The target was the NEDD8-like protein RUB1 from Saccharomyces cerevisiae.

Target sequence: MIVKVKTLTGKEISVELKESDLVYHIKELLEEKEGIPPSQQRLIFQGKQIDDKLTVTDAHLVEGMQLHLVLTLRGG

Starting antibody Fv, numbered sequentially along each chain: VH: EVQLVQSGAEVKKPGSSVKVSCKASGGTFSRYAISWVRQAPGQGLEWMGAIVPLFGYRNYAQKFQGRVTITADESTSTAYMELSSLRSEDTAVYYCARSKIPFDAFDYWGQGTLVTVSS VL: NFMLTQPHSVSESPGKTVTISCTRSSGSIGISYVQWYQQRPGSAPTTVIYEDSKRPSGVPDRFSGSIDSSSNSASLTISGLKTEDEADYYCQSFDSSTEGFVFGGGTKLTVL

Predicted complex (target, then binder):
């Protein structure tokens, strides 16, 4: 399935997922594509931060869903 | 303790603009979202837009698109909301509110700024 | 792109329990967090419930929030009503399609 990740700067990144993947795998794919370490990534759906430990299925992710990526600052 | 302190009440003529300030104290400013919410007399709350200063993120409700501009000055920890082409229907109390996490609940509200547009 | 509908007013006696509903017009109520704000006359709103059911520090535990997926609604429940609870109450939720917030129309609570 394809999920869209939108940053606060307006960039939109498509990621391909399997139902058995962990949500954390999205952060790994985003690191591969954008160079941002998973520890600095916060994934938000509909104003809720998504638990990394859930599978795609358990997080209720579906085809064409849009997530927001918010970066956390070190020291802040 | 975080406080949001807004600028004072204003009386404006139709067709003019108003710029309301919201100064944050006691906390980190740039990474948080600052929303603007208005309330016409006897009416409910209406979200106008938001800024997240660190990321340059701005978003406005469709109703206000083209008339509202939200900005921030990180050096003074102050957000601003400017509403142009004022009408009598824009008479309202304007609040700023902070979200600790973008797109989540407001944790602090400003005291409100009454803007009166008299024709 | 959705609306949150609240009753215009509710009233109840001191010491009793009141429930204020917040019904979402489209999409699941549970897909976004629901917040509740209290606004006393002449004052700025304050947060009484966030993230569906959590209370900020200083909010009494007689305030509770809940989600009912079968009616597609959220509820604010206030038990042991006090006269100081007389206020306007607003529900609020995030709309990802606009990246904005939607408020309910507000409910005036009268404590008689």
């Amino acid at each position: 399935m394809i999920v869209k990740v939108k940053t606060l700067t307006g960039k939109e990144i498509s990621v391909e997922l399997k139902e058995s993947d962990l949500v954390y795998h999205i952060k790994e794919l985003l690191e591969e594509k954008e160079g941002i370490p998973p520890s600095q990534q916060r994934l938000i759906f509909q104003g809720k931060q998504i638990d990394d430990k859930l599978t795609v299925t358990d997080a209720h992710l579906v085809e064409g869903m849009q997530l927001h990526l918010v970066l956390t600052l070190r020291g802040g | 303790e975080v406080q949001l302190v807004q600028s004072g009440a204003e009386v404006k003529k139709p067709g003019s603009s108003v710029k309301v300030s919201c100064k944050a104290s006691g906390g980190t400013f740039s990474r948080y979202a600052i929303s603007w919410v208005r309330q016409a007399p006897g009416q409910g709350l209406e979200w106008m837009g938001a800024i997240v200063p660190l990321f340059g993120y701005r978003n406005y409700a469709q109703k206000f698109q083209g008339r509202v501009t939200i900005t921030a000055d990180e050096s003074t920890s102050t957000a601003y909301m400017e509403l142009s082409s004022l009408r009598s229907e824009d008479t309202a109390v304007y609040y700023c509110a902070r979200s600790k996490i973008p797109f989540d609940a407001f944790d602090y509200w400003g005291q409100g700024t009454l803007v009166t547009v008299s024709s | 792109n959705f609306m949150l509908t609240q009753p215009h007013s509710v009233s109840e006696s001191p010491g009793k329990t009141v429930t204020i509903s917040c019904t979402r017009s489209s999409g699941s109520i549970g897909i976004s967090y629901v917040q509740w704000y209290q606004q006393r006359p002449g004052s700025a709103p304050t947060t009484v419930i966030y993230e569906d059911s959590k209370r900020p520090s200083g909010v009494p535990d007689r305030f509770s929030g809940s989600i009912d997926s079968s009616s597609n609604s959220a509820s604010l429940t206030i038990s042991g009503l006090k006269t100081e609870d007389e206020a306007d109450y607003y529900c609020q939720s995030f709309d990802s399609s606009t990246e904005g917030f939607v408020f309910g129309g507000g409910t005036k609570l009268t404590v008689l």

All structures and binding outcomes described here were predicted by computation, and none was measured in an experiment.

## Mutant 1: H:I101N

The swap H:I101N put asparagine in place of isoleucine in CDR-H3 (H: and L: mark the binder's heavy and light chains, and target residues have no prefix). The starting design could not be placed reliably on RUB1, so the isoleucine's contacts were unknown.

The mutant was predicted to bind far better and became the working design. H:N101 rested against V70. A small polar amide may have suited the edge of this hydrophobic surface, but without a starting pose the cause remained uncertain.

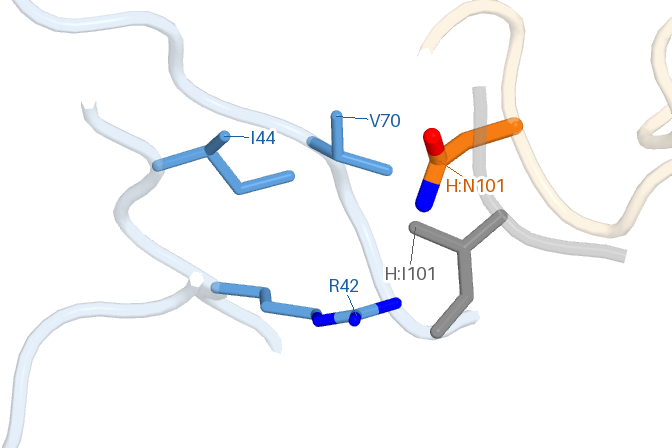
H:I101N near R42, I44 and V70, with the old binder laid onto the new pose, the old side chain gray, the new one orange and target residues blue. In every panel, a dashed line is a polar contact in that particular model; some don't hold up in repeat predictions, and the text doesn't count them.

## Mutant 2: H:R31I

In CDR-H1, H:R31I replaced an arginine that only grazed L73 and G76.

The modelled interaction got stronger, and the swap was carried forward. H:I31 packed against L73, probably because a compact, uncharged side chain fitted a leucine better than a long, charged one did.

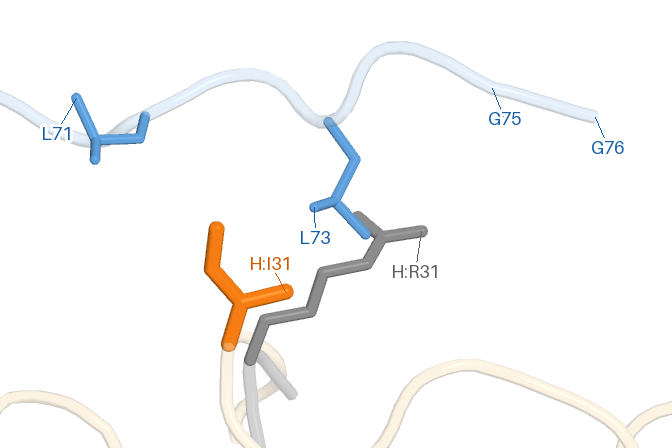
H:R31I beside L71, L73, G75 and G76.

## Mutant 3: H:I31T

H:I31T exchanged that isoleucine, lying against L73, for the smaller and more polar threonine.

Predicted binding was about the same, so isoleucine stayed. Threonine still met L73, while L:S96 gained a hydrogen bond to Q46 and H:F55 lost contact with L71. Its branched shape and methyl group apparently sufficed here.

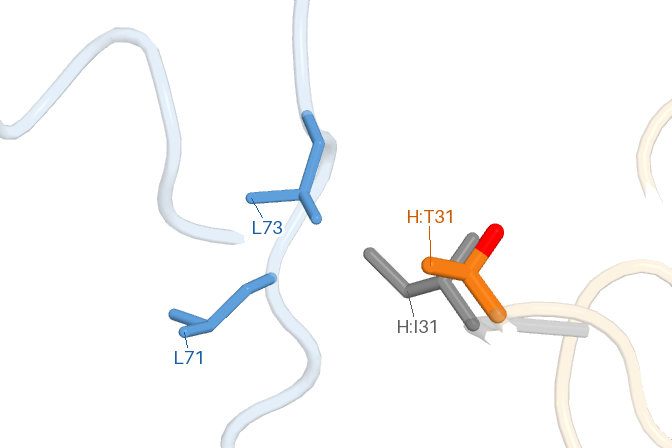
H:I31T with L71 and L73.

## Mutant 4: L:G30S

L:G30S added a side chain to a CDR-L1 glycine whose backbone formed a hydrogen bond with K48.

The mutant matched the working design in silico and was not adopted. Serine kept the same bond, which, being made by the backbone, presumably had little to gain from a small side chain.

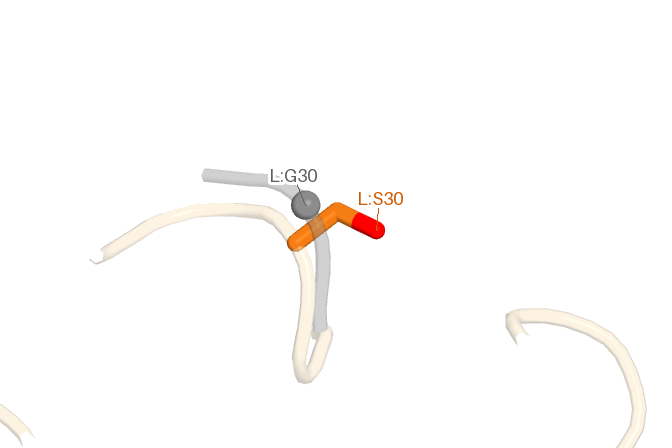
The site of L:G30S, with no target residue near enough to be drawn.

## Mutant 5: L:I31L

The neighboring CDR-L1 isoleucine leaned on Q46, and L:I31L replaced it with its isomer, leucine.

The modelled interaction hardly changed, and L:I31 was retained. Leucine only brushed Q46 and K48, suggesting that close packing at this position contributed little.

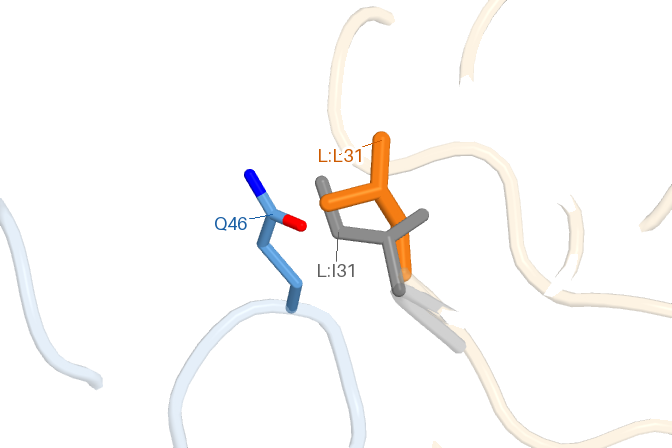
L:I31L next to Q46.

## Mutant 6: L:I31E

L:I31E put a negatively charged glutamate where the same isoleucine met Q46.

This swap was predicted to leave binding much as it was, and it was not kept. Glutamate made only glancing contact with Q46 and K48. Although its charge complemented that of the lysine, no salt bridge formed, which may explain the lack of benefit.

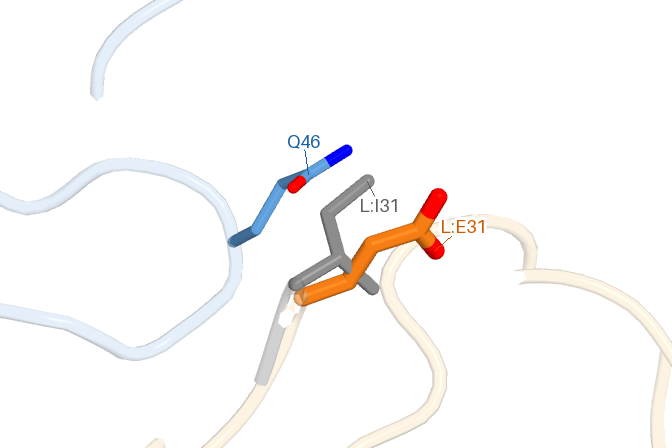
L:I31E alongside Q46.

## Mutant 7: L:S32D

L:S32D introduced aspartate in place of a CDR-L1 serine that was hydrogen-bonded to the backbone of Q46.

The mutant underperformed by a wide margin in silico, so serine stayed. Aspartate lost the bond and merely skimmed Q46, G47 and K48. The salt bridge from L:E99 to K6 also disappeared, though H:T28 gained a hydrogen bond to R74. A serine hydroxyl can donate a hydrogen bond whereas a carboxylate cannot, a likely reason for the poor fit against the target's backbone.

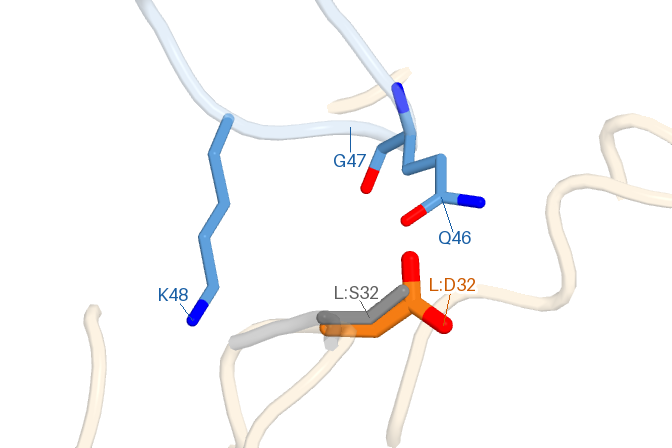
L:S32D facing Q46, G47 and K48.

## Mutant 8: L:I31K

With L:I31K, the CDR-L1 isoleucine resting on Q46 became a positively charged lysine.

The swap was predicted to weaken binding and was set aside. Lysine still lay against Q46, but the L:S32 hydrogen bond to that residue's backbone and the L:E99 salt bridge to K6 were lost. Since leucine and glutamate had both been tolerated, positive charge near K48 was a more plausible cause than the removal of isoleucine.

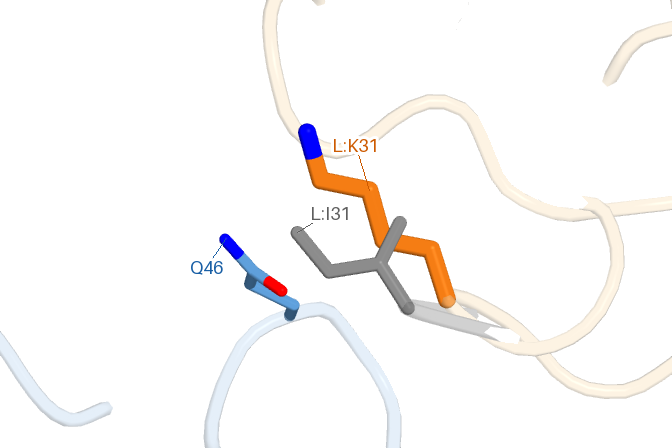
L:I31K shown with Q46.

## Mutant 9: H:N101I

H:N101I restored the original CDR-H3 isoleucine where asparagine had been touching V70.

The modelled interaction got weaker, and the working design kept asparagine. Isoleucine reached both I44 and V70, H:Y32 gained packing and a hydrogen bond with G76, and L:S96 bonded to Q46. However, H:V52 came away from L8, H:F55 from L71 and H:F103 from I44. The extra local packing seemed to come at the expense of the surrounding hydrophobic fit.

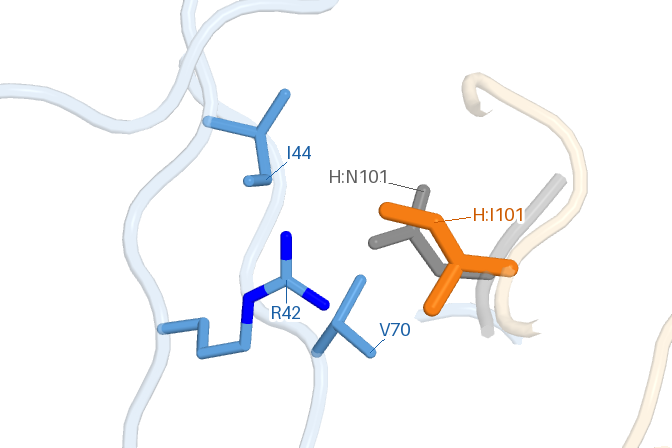
H:N101I among R42, I44 and V70.

## Mutant 10: H:T28L

A CDR-H1 threonine in contact with L73 was enlarged by H:T28L.

The mutant was predicted to bind about equally well, and threonine remained. Leucine also sat against L73 and found no further partner, so its added hydrophobic bulk appeared to go unused.

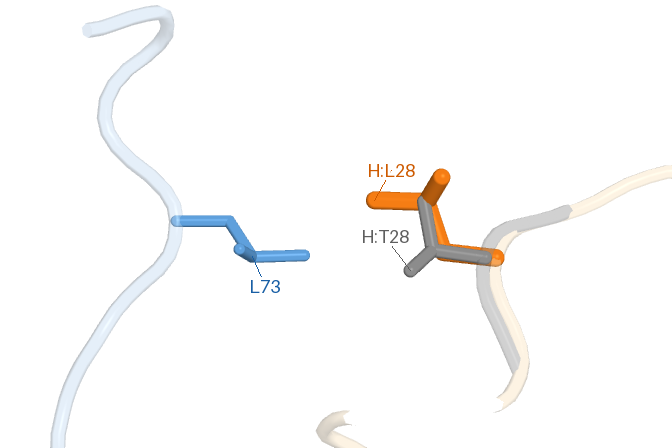
H:T28L beside L73.

## Mutant 11: H:F55S

H:F55S cut back to serine a CDR-H2 phenylalanine whose ring covered L8, T9 and L71.

In silico, performance held roughly level, and the working design was unchanged. Serine touched only L8, and both the L:S32 bond to the Q46 backbone and the L:E99 bridge to K6 were lost. The contacts did not explain why this cost so little. The result also cautioned against blaming the earlier setbacks on those light-chain bonds alone.

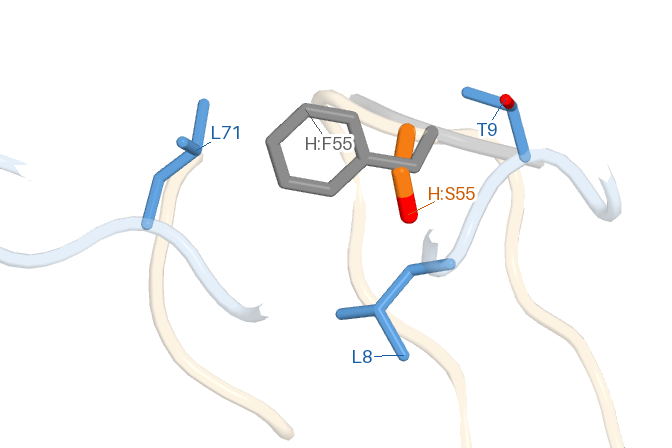
H:F55S with L8, T9 and L71.

## Mutant 12: H:I31V

H:I31V shortened the CDR-H1 isoleucine on L73 by one carbon.

No clear change in binding was predicted, and the swap was not taken up. Valine preserved the L73 contact. With isoleucine, threonine and valine performing alike, a compact, branched, uncharged residue seemed to be enough.

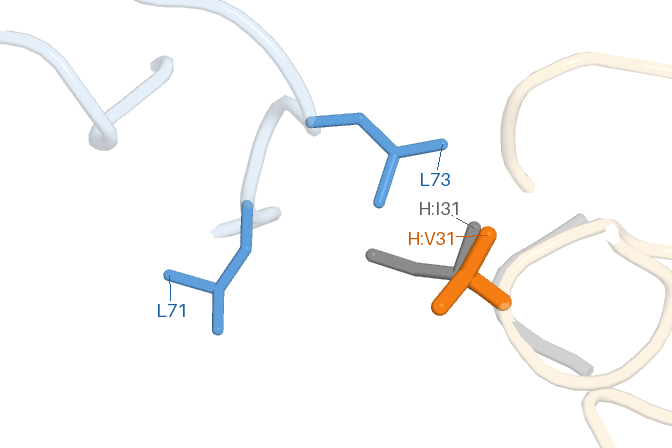
H:I31V near L71 and L73.

## Mutant 13: H:F103M

H:F103M substituted flexible methionine for the CDR-H3 phenylalanine nestled among L8, I44, H68 and V70.

This mutant was predicted to bind far worse and was dropped. Methionine touched I44, G47 and H68 but no longer L8 or V70. H:V52 also lost L8, and a new salt bridge from L:E51 to R42 did not make up the difference. The broad, rigid ring probably spanned the hydrophobic patch in a way that a slender chain could not.

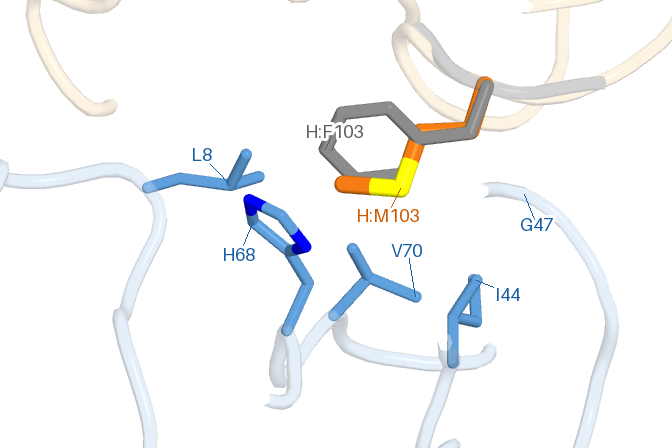
H:F103M amid L8, I44, G47, H68 and V70.

## Mutant 14: H:Y57F

In CDR-H2, H:Y57F removed the hydroxyl from a tyrosine lying against L8.

The mutant underperformed in silico, so tyrosine was retained. Phenylalanine still met L8, but H:V52 parted from L8, H:N101 from V70 and L:F94 from G47. New hydrogen bonds joined H:Y32 to the G76 backbone and L:E99 to Q66. The hydroxyl had shown no bond to the target, so it may have helped indirectly by positioning the loops.

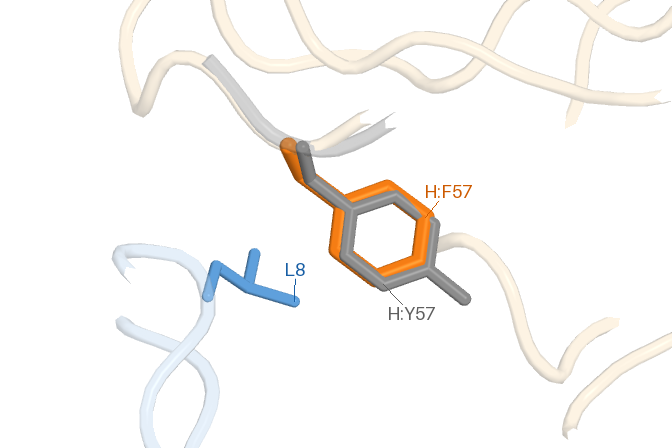
H:Y57F next to L8.

## Mutant 15: H:K100E

H:K100E reversed the charge of a CDR-H3 lysine that was in marginal contact with R42.

The modelled interaction was about as strong as before, and the working design kept lysine. Glutamate likewise only grazed R42. Opposite charges can attract, but these side chains were probably too loosely associated for that to matter.

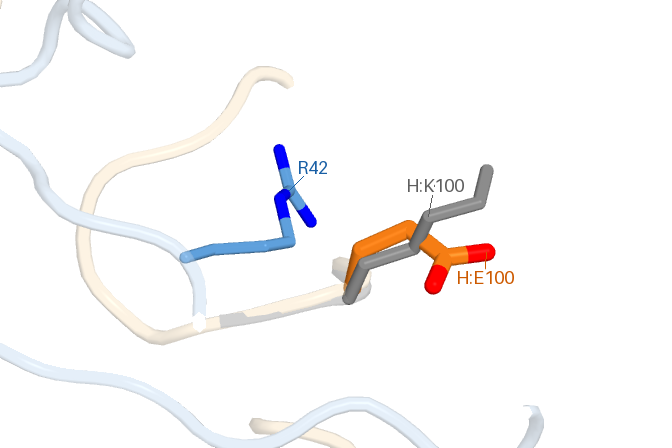
H:K100E shown with R42.

## Mutant 16: L:S96Y

L:S96Y placed tyrosine where a CDR-L3 serine sat against Q46.

The swap was predicted to weaken binding greatly and was discarded. Tyrosine stayed in contact with Q46, while L:E99 lost its salt bridge to K6. That bridge had been lost without penalty in mutant 11, so crowding by the large ring was a plausible cause, though the contacts did not establish it.

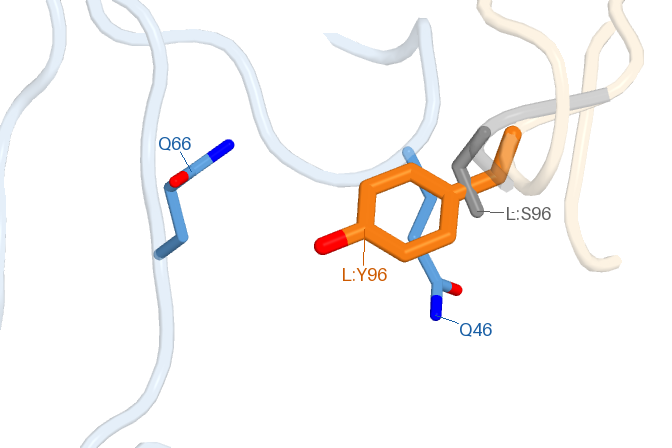
L:S96Y alongside Q46 and Q66.

## Mutant 17: H:K100E, H:A105Y and L:E99D

This mutant combined H:K100E and H:A105Y in CDR-H3 with L:E99D in CDR-L3. Beforehand, H:K100 had brushed R42, H:A105 had made no lasting target contact, and L:E99 had formed a salt bridge with K6 and a hydrogen bond with H68.

The combination slightly outperformed the working design in silico and replaced it. Neither H:E100 nor H:Y105 touched the target consistently. The shorter L:D99 kept the bond to H68 but gave up K6, and L:S96 gained a hydrogen bond to Q46. That new bond may have helped, but no single swap could be credited: H:K100E alone had been neutral, and the others were not tried separately.

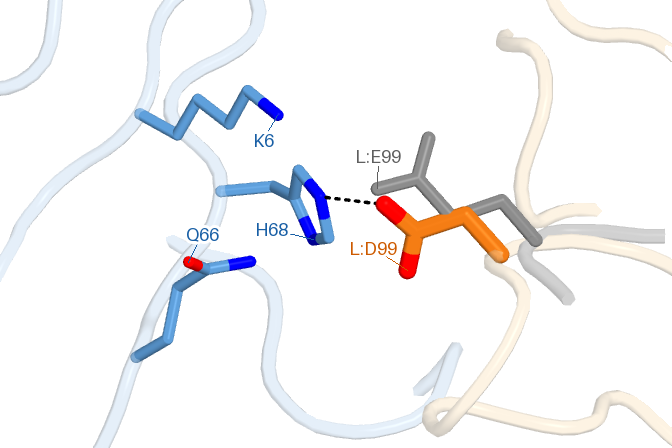
L:E99D with K6, Q66 and H68.

## The resulting design

Mutant 17 was the best overall, carrying H:R31I, H:K100E, H:I101N, H:A105Y and L:E99D. It was predicted to bind far better than the start, with moderate confidence in the modelled interface.

Final sequence: VH: EVQLVQSGAEVKKPGSSVKVSCKASGGTFSIYAISWVRQAPGQGLEWMGAIVPLFGYRNYAQKFQGRVTITADESTSTAYMELSSLRSEDTAVYYCARSENPFDYFDYWGQGTLVTVSS VL: NFMLTQPHSVSESPGKTVTISCTRSSGSIGISYVQWYQQRPGSAPTTVIYEDSKRPSGVPDRFSGSIDSSSNSASLTISGLKTEDEADYYCQSFDSSTDGFVFGGGTKLTVL

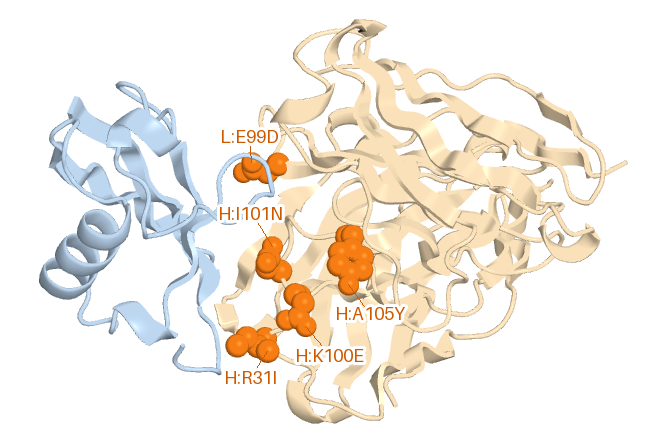
The whole final complex, with the target pale blue, the binder pale orange and side chains that differ from the start as orange spheres.

## What RUB1 wanted from a binder

The predictions favored covering the patch formed by L8, I44, H68 and V70, with an aromatic ring at H:F103, tyrosine at H:Y57 and a small polar amide at H:N101. H:V52, H:F55 and H:P102 also lay against L8, although the H:F55 ring was dispensable. Beside L73, they favored a compact, uncharged residue such as H:I31 over arginine.

Along the target loop from Q46 to K48, the predictions favored small hydroxyl side chains at L:S32 and L:S96. An acidic residue, L:E99 or L:D99, bonded to H68, while the bridge to K6 appeared optional. The changes to avoid, by these predictions, were aspartate at L:S32, a bulky ring at L:S96, lysine at L:I31, methionine at H:F103, isoleucine at H:N101 and loss of the H:Y57 hydroxyl.